The target is a 2Fe-2S iron-sulfur cluster binding domain-containing protein from Cellvibrionales.

Target sequence: MPKLVFENIDGSEQIVEAPVGHSVMLCAVEANVEAILADCGGACSCATCHCYVEGGVFPDPDPIESQMLGLVEDLKPESRLSCQLDVTDEMDGLRIKLPASQG

Starting minibinder sequence: SERARRRAIYRRLLREAKKEFRMDFVEYVEAKEELKEAKRKDAGSKRAKELQEEVNFFYNLLIKQLNEINELKRLLQ

The two are predicted to dock like this:
Amino acid sequence: MPKLVFENIDGSEQIVEAPVGHSVMLCAVEANVEAILADCGGACSCATCHCYVEGGVFPDPDPIESQMLGLVEDLKPESRLSCQLDVTDEMDGLRIKLPASQG
Amino acid sequence: SERARRRAIYRRLLREAKKEFRMDFVEYVEAKEELKEAKRKDAGSKRAKELQEEVNFFYNLLIKQLNEINELKRLLQ
Repeated sequence: MPKLVFENIDGSEQIVEAPVGHSVMLCAVEANVEAILADCGGACSCATCHCYVEGGVFPDPDPIESQMLGLVEDLKPESRLSCQLDVTDEMDGLRIKLPASQG
Repeated sequence: SERARRRAIYRRLLREAKKEFRMDFVEYVEAKEELKEAKRKDAGSKRAKELQEEVNFFYNLLIKQLNEINELKRLLQ
């Protein structure tokens, strides 16, 4: 089972077991990753679960994700929506960086 | 001016369309997560088929809304 490394803005890390086929968002929610839960408790009016991921690991954002990414704070080239990222068995040790706020 | 008034209307419509897109995107994501869970239990179940239809509905809705958003952005360029 792959493990994801969630890195907070303050440098702290949380290692989370990530079943293949789950979204990165689901893995974070089940492990109570605070940065994702704080803004996305089911009522978030912004893009849910904004994170930063190294390019080339996941397929490029589709037009729907790209439109939603235009609404996040601190958008970067590495910005993705964790709800659109599905775990594969090749992702063990993948680092997911968390923004300071989800907006 | 009439031109300035029309552009103000387009900006309001764009804000409203973006808000609706965000709301429907949340529903789309929730349906996709529920579909994944239903498929893990029984991919051929009635529940999984109904959730697949819901996912397809929201996907098509979001594509339609995206086209509307892009048209409004173009009119404001």

All structures and effects on binding described here are computed rather than measured, and reflect a prediction model's assessment of the interface.

The first trial, F21K/R40A, ranks worse than the starting design, which remains the working design. Binder F21, in helix 1, lies against target I64, Q67 and M68; lysine keeps M68 and hydrogen-bonds to Q67 but gives up I64. Alanine at binder position 40 loses the arginine's contact with target H22. Placing a charge beside nonpolar side chains is a plausible cost, although either swap could be responsible.

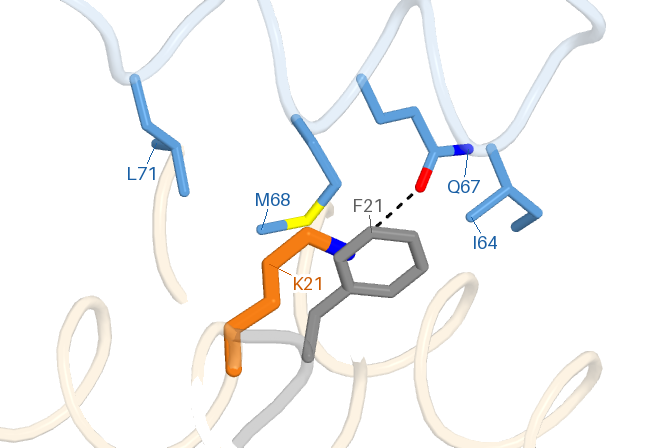
F21K beside target I64, Q67, M68 and L71, with the old side chain in gray, the new one in orange and target residues in blue. Only one of the repeated predictions is pictured each time, with dashes for its possible hydrogen bonds; the discussion ignores those that don't recur across predictions.

V29I/R40K ranks far worse. In the working design, binder V29 rests on target C83 and binder R40 on target H22. Both swaps are chemically conservative, yet the variant cannot be placed reliably on the target, so there are no new contacts to explain the drop.

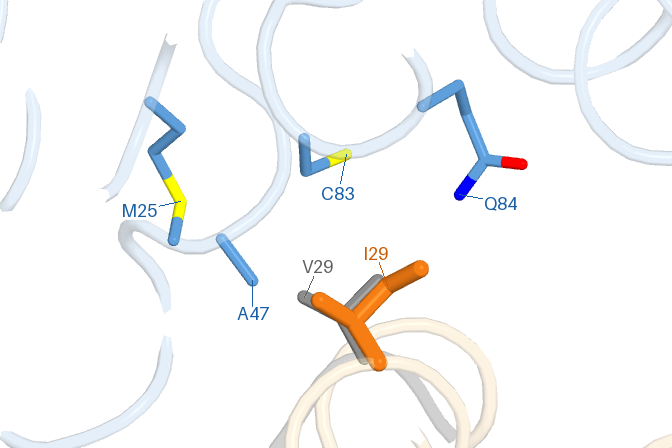
V29I with target M25, A47, C83 and Q84.

With K36Q/I69A, the binder again ranks far worse. Glutamine removes the charge that binder K36 brings to a salt bridge with target D86, and alanine shortens a helix 2 side chain that meets target Q67. Either loss could matter, but the variant's binding mode is uncertain.

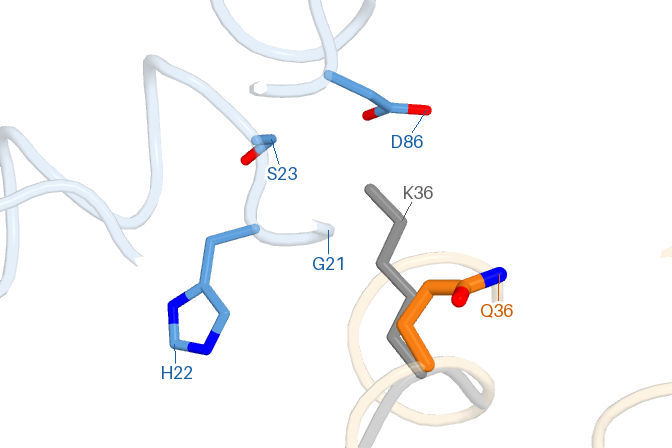
K36Q, laid onto the earlier design's pose, with target G21, H22, S23 and D86.

The next trial, K36R/I63M, ranks better and becomes the working design. Binder R36 retains the salt bridge to target D86, while also lying against S23 and hydrogen-bonding to the backbone of C83. Arginine's broad guanidinium group can serve several partners at once, which may suit this polar site. In helix 2, binder M63 keeps the contact with target I64 and extends to target P63. Binder R40 also gains a hydrogen bond to the backbone of target G21. The two swaps' contributions cannot be separated.

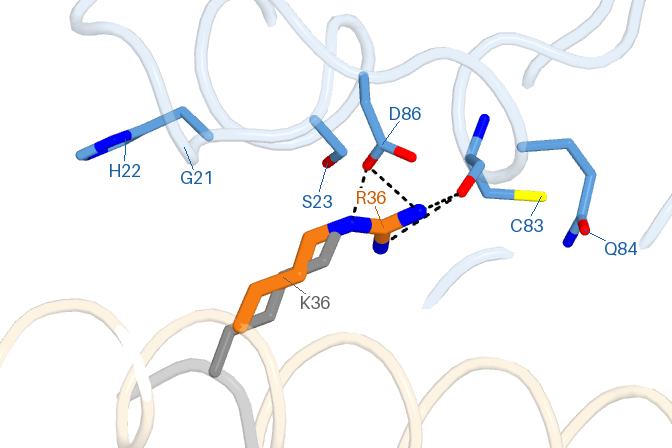
K36R among target G21, H22, S23, C83, Q84 and D86.

Against this new working design, F21L/R40Q ranks far worse. Leucine holds target M68 but not I64 or Q67, and glutamine makes no lasting contact where binder R40 engaged target G21 and H22. The binder shifts, bringing its M23 onto target C44 and its V26 onto target A47, while its R22 leaves target M68 and L71 and its E33 loses a hydrogen bond to target S23. The new contacts apparently do not compensate.

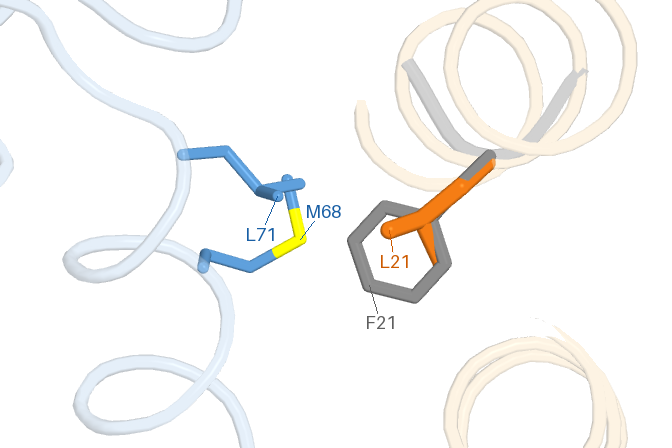
F21L with target M68 and L71, the old binder laid onto the new pose.

E33T/L62F also ranks far worse. Binder E33 normally hydrogen-bonds to target S23 and lies along target M25, while binder L62 touches target I64. Threonine may be too short for the first role, or phenylalanine too bulky for the second, but the prediction offers no dependable arrangement in which to check.

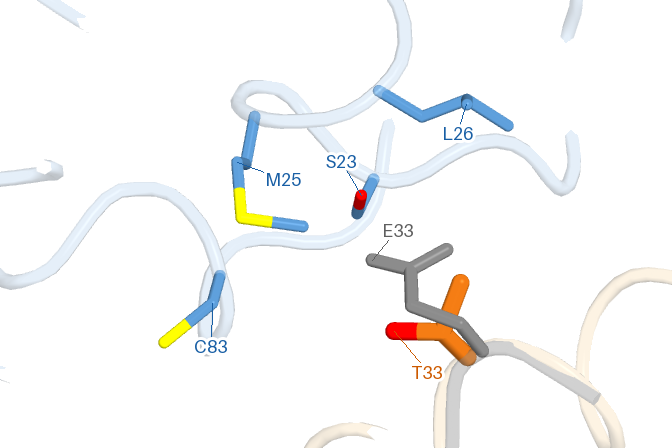
E33T, superposed on the earlier design's pose, with target S23, M25, L26 and C83.

The pair F25M/E30F yields a design that ranks far worse. Binder F25 sits among target C46, I64, M68, L81, C83 and Q84, whereas binder E30 has no persistent partner. The variant has no well-defined position on the target. A flexible methionine may fill this largely nonpolar site less well than a ring does, though the added phenylalanine could also contribute.

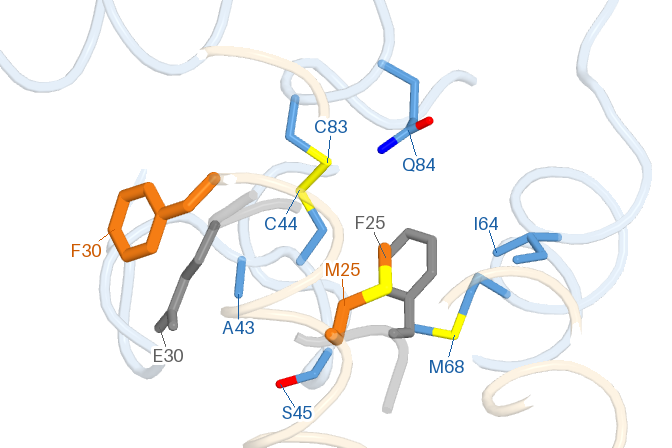
F25M/E30F with target A43, C44, S45, I64, M68, C83 and Q84.

F21Y/E33D ranks far worse than the working design. Tyrosine stays against target Q67 and M68, but replaces nonpolar contact with I64 by a hydrogen bond to its backbone. Aspartate, one methylene shorter than glutamate, only grazes target S23 and M25. Binder R22 also loses target L71, and binder R40 loses its bond to target G21 and its contact with H22, so small chemical changes appear to loosen much of helix 1.

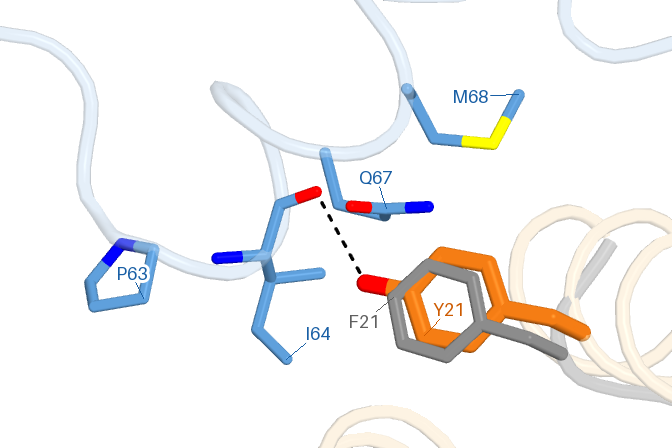
F21Y beside target P63, I64, Q67 and M68.

Combining the same aspartate with a helix 2 swap, E33D/L62Q ranks worse. Binder D33 again hardly reaches target S23 and M25, while binder Q62 still touches target I64, though with a more polar side chain. The repeated loss suggests that length matters at position 33 even when charge is preserved.

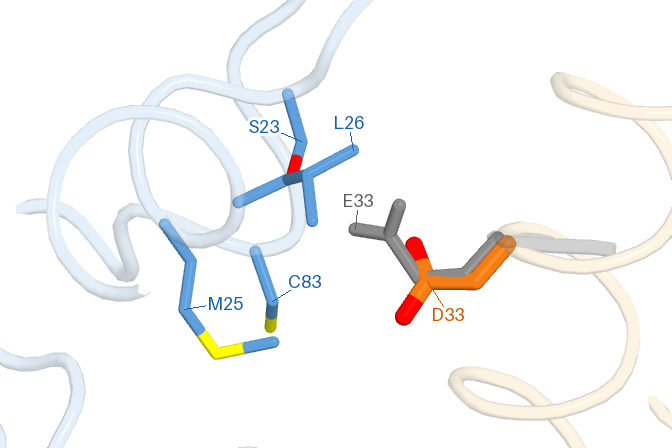
E33D with target S23, M25, L26 and C83.

For V29G/L66Y, the ranking is far worse. Glycine removes the side chain that covered target C83, and it generally destabilizes helices. Tyrosine keeps the leucine's partners, target P63 and Q67. Elsewhere, binder E33 moves from target M25 to L26, and binder K18 and V26 pick up target L71 and S45, respectively. The glycine is a likely cause, but the tyrosine's bulk cannot be excluded.

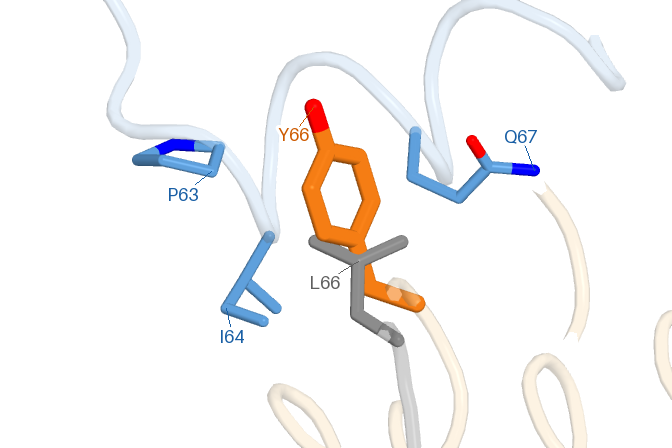
L66Y next to target P63, I64 and Q67.

E33T/R36E likewise ranks far worse. Threonine loses the hydrogen bond to target S23 and only brushes M25. Glutamate at binder position 36 gives up target S23, C83 and D86 for a faint contact with G21, as might be expected when an acid replaces the partner of an aspartate. The hydrogen bonds from binder K32 to target Q84 and from binder R40 to target G21 disappear too.

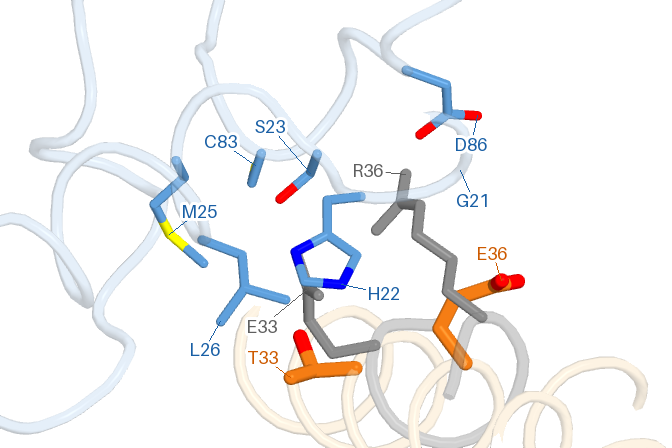
E33T/R36E with target G21, H22, S23, M25, L26, C83 and D86.

The variant carrying E33Q/K73Y ranks far worse. Glutamine matches glutamate in length, yet loses the bond to target S23 and merely skims M25 and L26, hinting that the carboxylate itself matters. Binder K73 by now has only marginal contact with target Q67, and tyrosine finds no stable partner. Binder F25 gains target A47, but binder R36 leaves target S23, and binder R40 transfers its hydrogen bond from target G21 to H22.

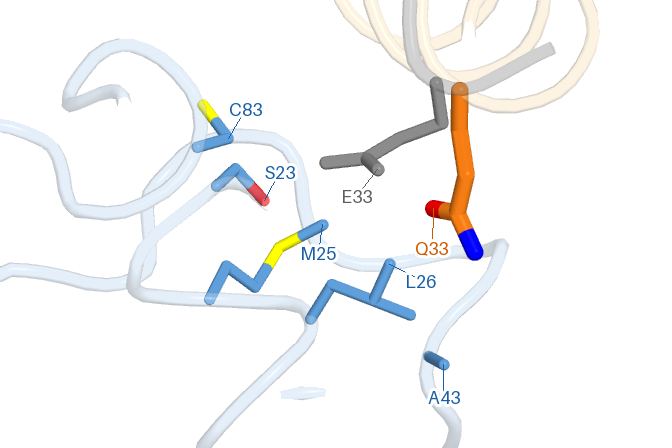
E33Q with target S23, M25, L26, A43 and C83.

R22M/L66V ranks better, and both swaps are carried forward. Methionine touches the same target residues as the arginine, M68 and L71, and an uncharged side chain plausibly suits this hydrophobic pair better. The smaller valine retains target P63 and Q67 and adds I64, while binder I69 regains contact with target Q67. Helix 2 may therefore sit more snugly, although either swap could account for the gain.

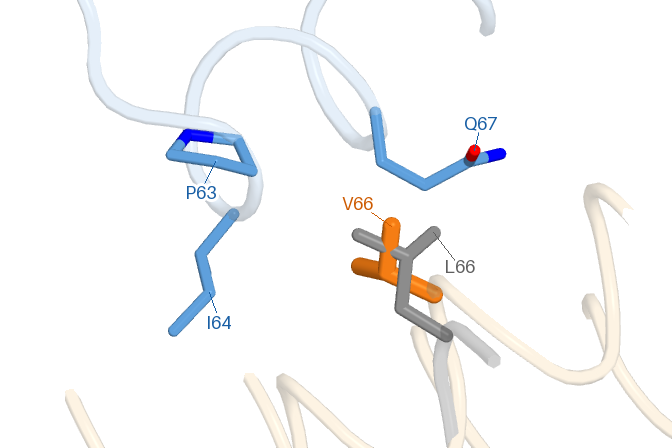
L66V next to target P63, I64 and Q67.

Built on that design, V29M/K32T ranks worse. Methionine keeps target C83 and also reaches target M25 and C46, but threonine loses the lysine's hydrogen bond to target Q84, and binder V66 slips off target P63. The broader contact at position 29 seems either unhelpful or insufficient to offset these losses.

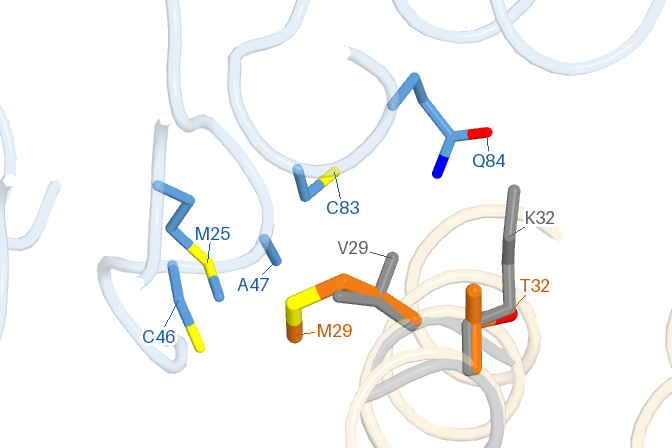
V29M/K32T with target M25, C46, A47, C83 and Q84.

With V26A/K32Q, the binder ranks better, giving a new working design. Binder V26 only grazed target S45, and alanine is similarly peripheral, close to target A43 and S45. Glutamine preserves the hydrogen bond to target Q84, so that bond needs no positive charge in the model. The contacts change too little to explain the improvement.

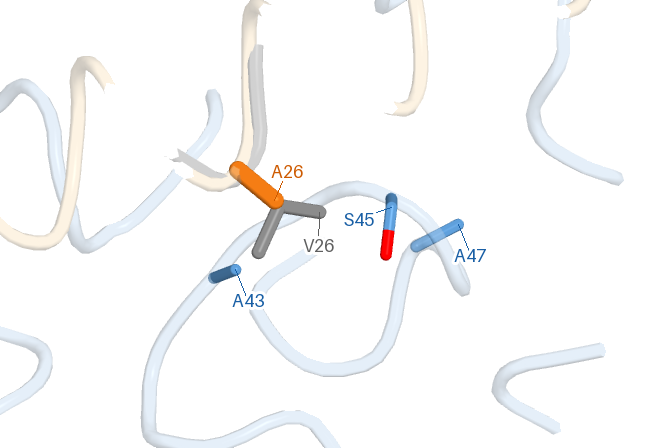
V26A near target A43, S45 and A47.

E33I/V66I ranks worse. Isoleucine at binder position 33 still lies against target M25, but its side chain cannot hydrogen-bond to S23. Nearby, binder R36 loses target S23 and the C83 backbone, and binder R40 loses its bond to target G21. Since binder I66 keeps target P63, I64 and Q67, the disrupted polar network is the likelier explanation.

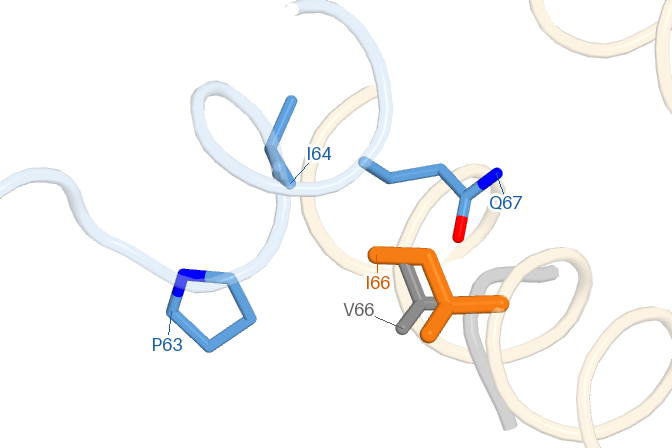
V66I beside target P63, I64 and Q67.

The trial of F21I/M22Y also ranks worse. Both new side chains touch only target M68, so binder position 21 loses target I64 and Q67, and position 22 loses target L71. Binder F25 picks up target C46 and Q84, but a ring at position 22 does not appear to substitute for one at 21.

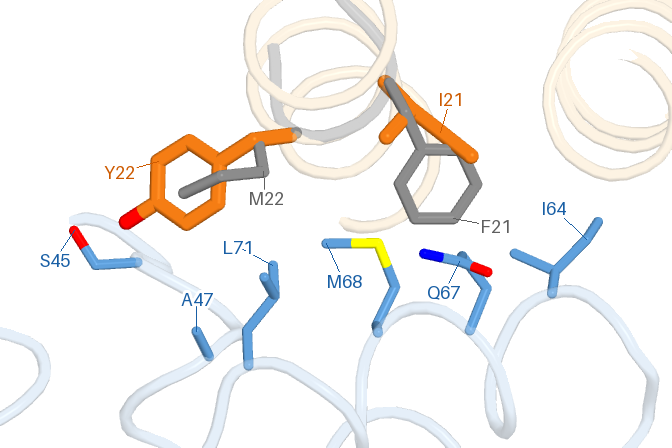
F21I/M22Y with target S45, A47, I64, Q67, M68 and L71.

E33V/L62F ranks far worse. Valine lacks the group with which binder E33 bonds to target S23, and phenylalanine enlarges a side chain that meets target I64. As with E33T/L62F, no trustworthy placement emerges, and the effects of the two positions remain entangled.

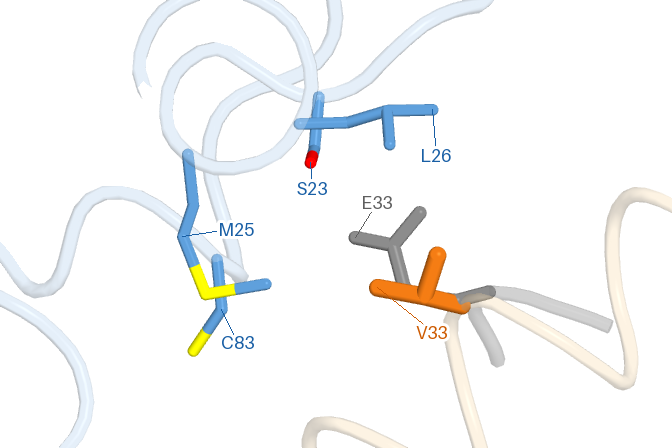
E33V with target S23, M25, L26 and C83.

The best design overall is the working design reached with V26A/K32Q. It carries R22M/V26A/K32Q/K36R/I63M/L66V, ranks far better than the start, and has a confidently predicted interface.

Final sequence: SERARRRAIYRRLLREAKKEFMMDFAEYVEAQEELREAKRKDAGSKRAKELQEEVNFFYNLLMKQVNEINELKRLLQ

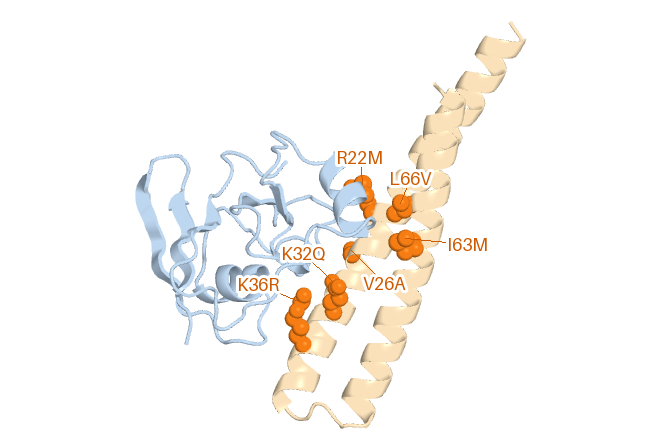
The whole final complex, with the target in pale blue, the binder in pale orange and side chains that differ from the start as orange spheres.

The predictions favor a binder that covers the target's hydrophobic surface around I64, M68 and L71 while making polar contacts from G21 to S23 and from C83 to D86. On helix 1, the favored nonpolar residues are phenylalanines at 21 and 25, methionine at 22, and a compact valine at 29 against target C83. Helix 2 completes the cover, with binder Y59, L62, M63, V66 and I69 spread over target P63, I64 and Q67. The favored polar residues are all long: binder Q32 for target Q84, binder E33 for target S23, binder R36 for target D86 and the C83 backbone, and binder R40 for target H22 and the G21 backbone. Alanine suffices at binder position 26.

Because all swaps come in pairs, preferences at single positions remain inferences. The most repeated pattern is that every variant replacing binder F21 or E33 ranks worse, even with close analogues such as tyrosine, aspartate or glutamine. The predictions also argue against replacing binder F25, V29, R40 or L62, shortening position 32 to threonine, and removing or reversing the positive charge at position 36.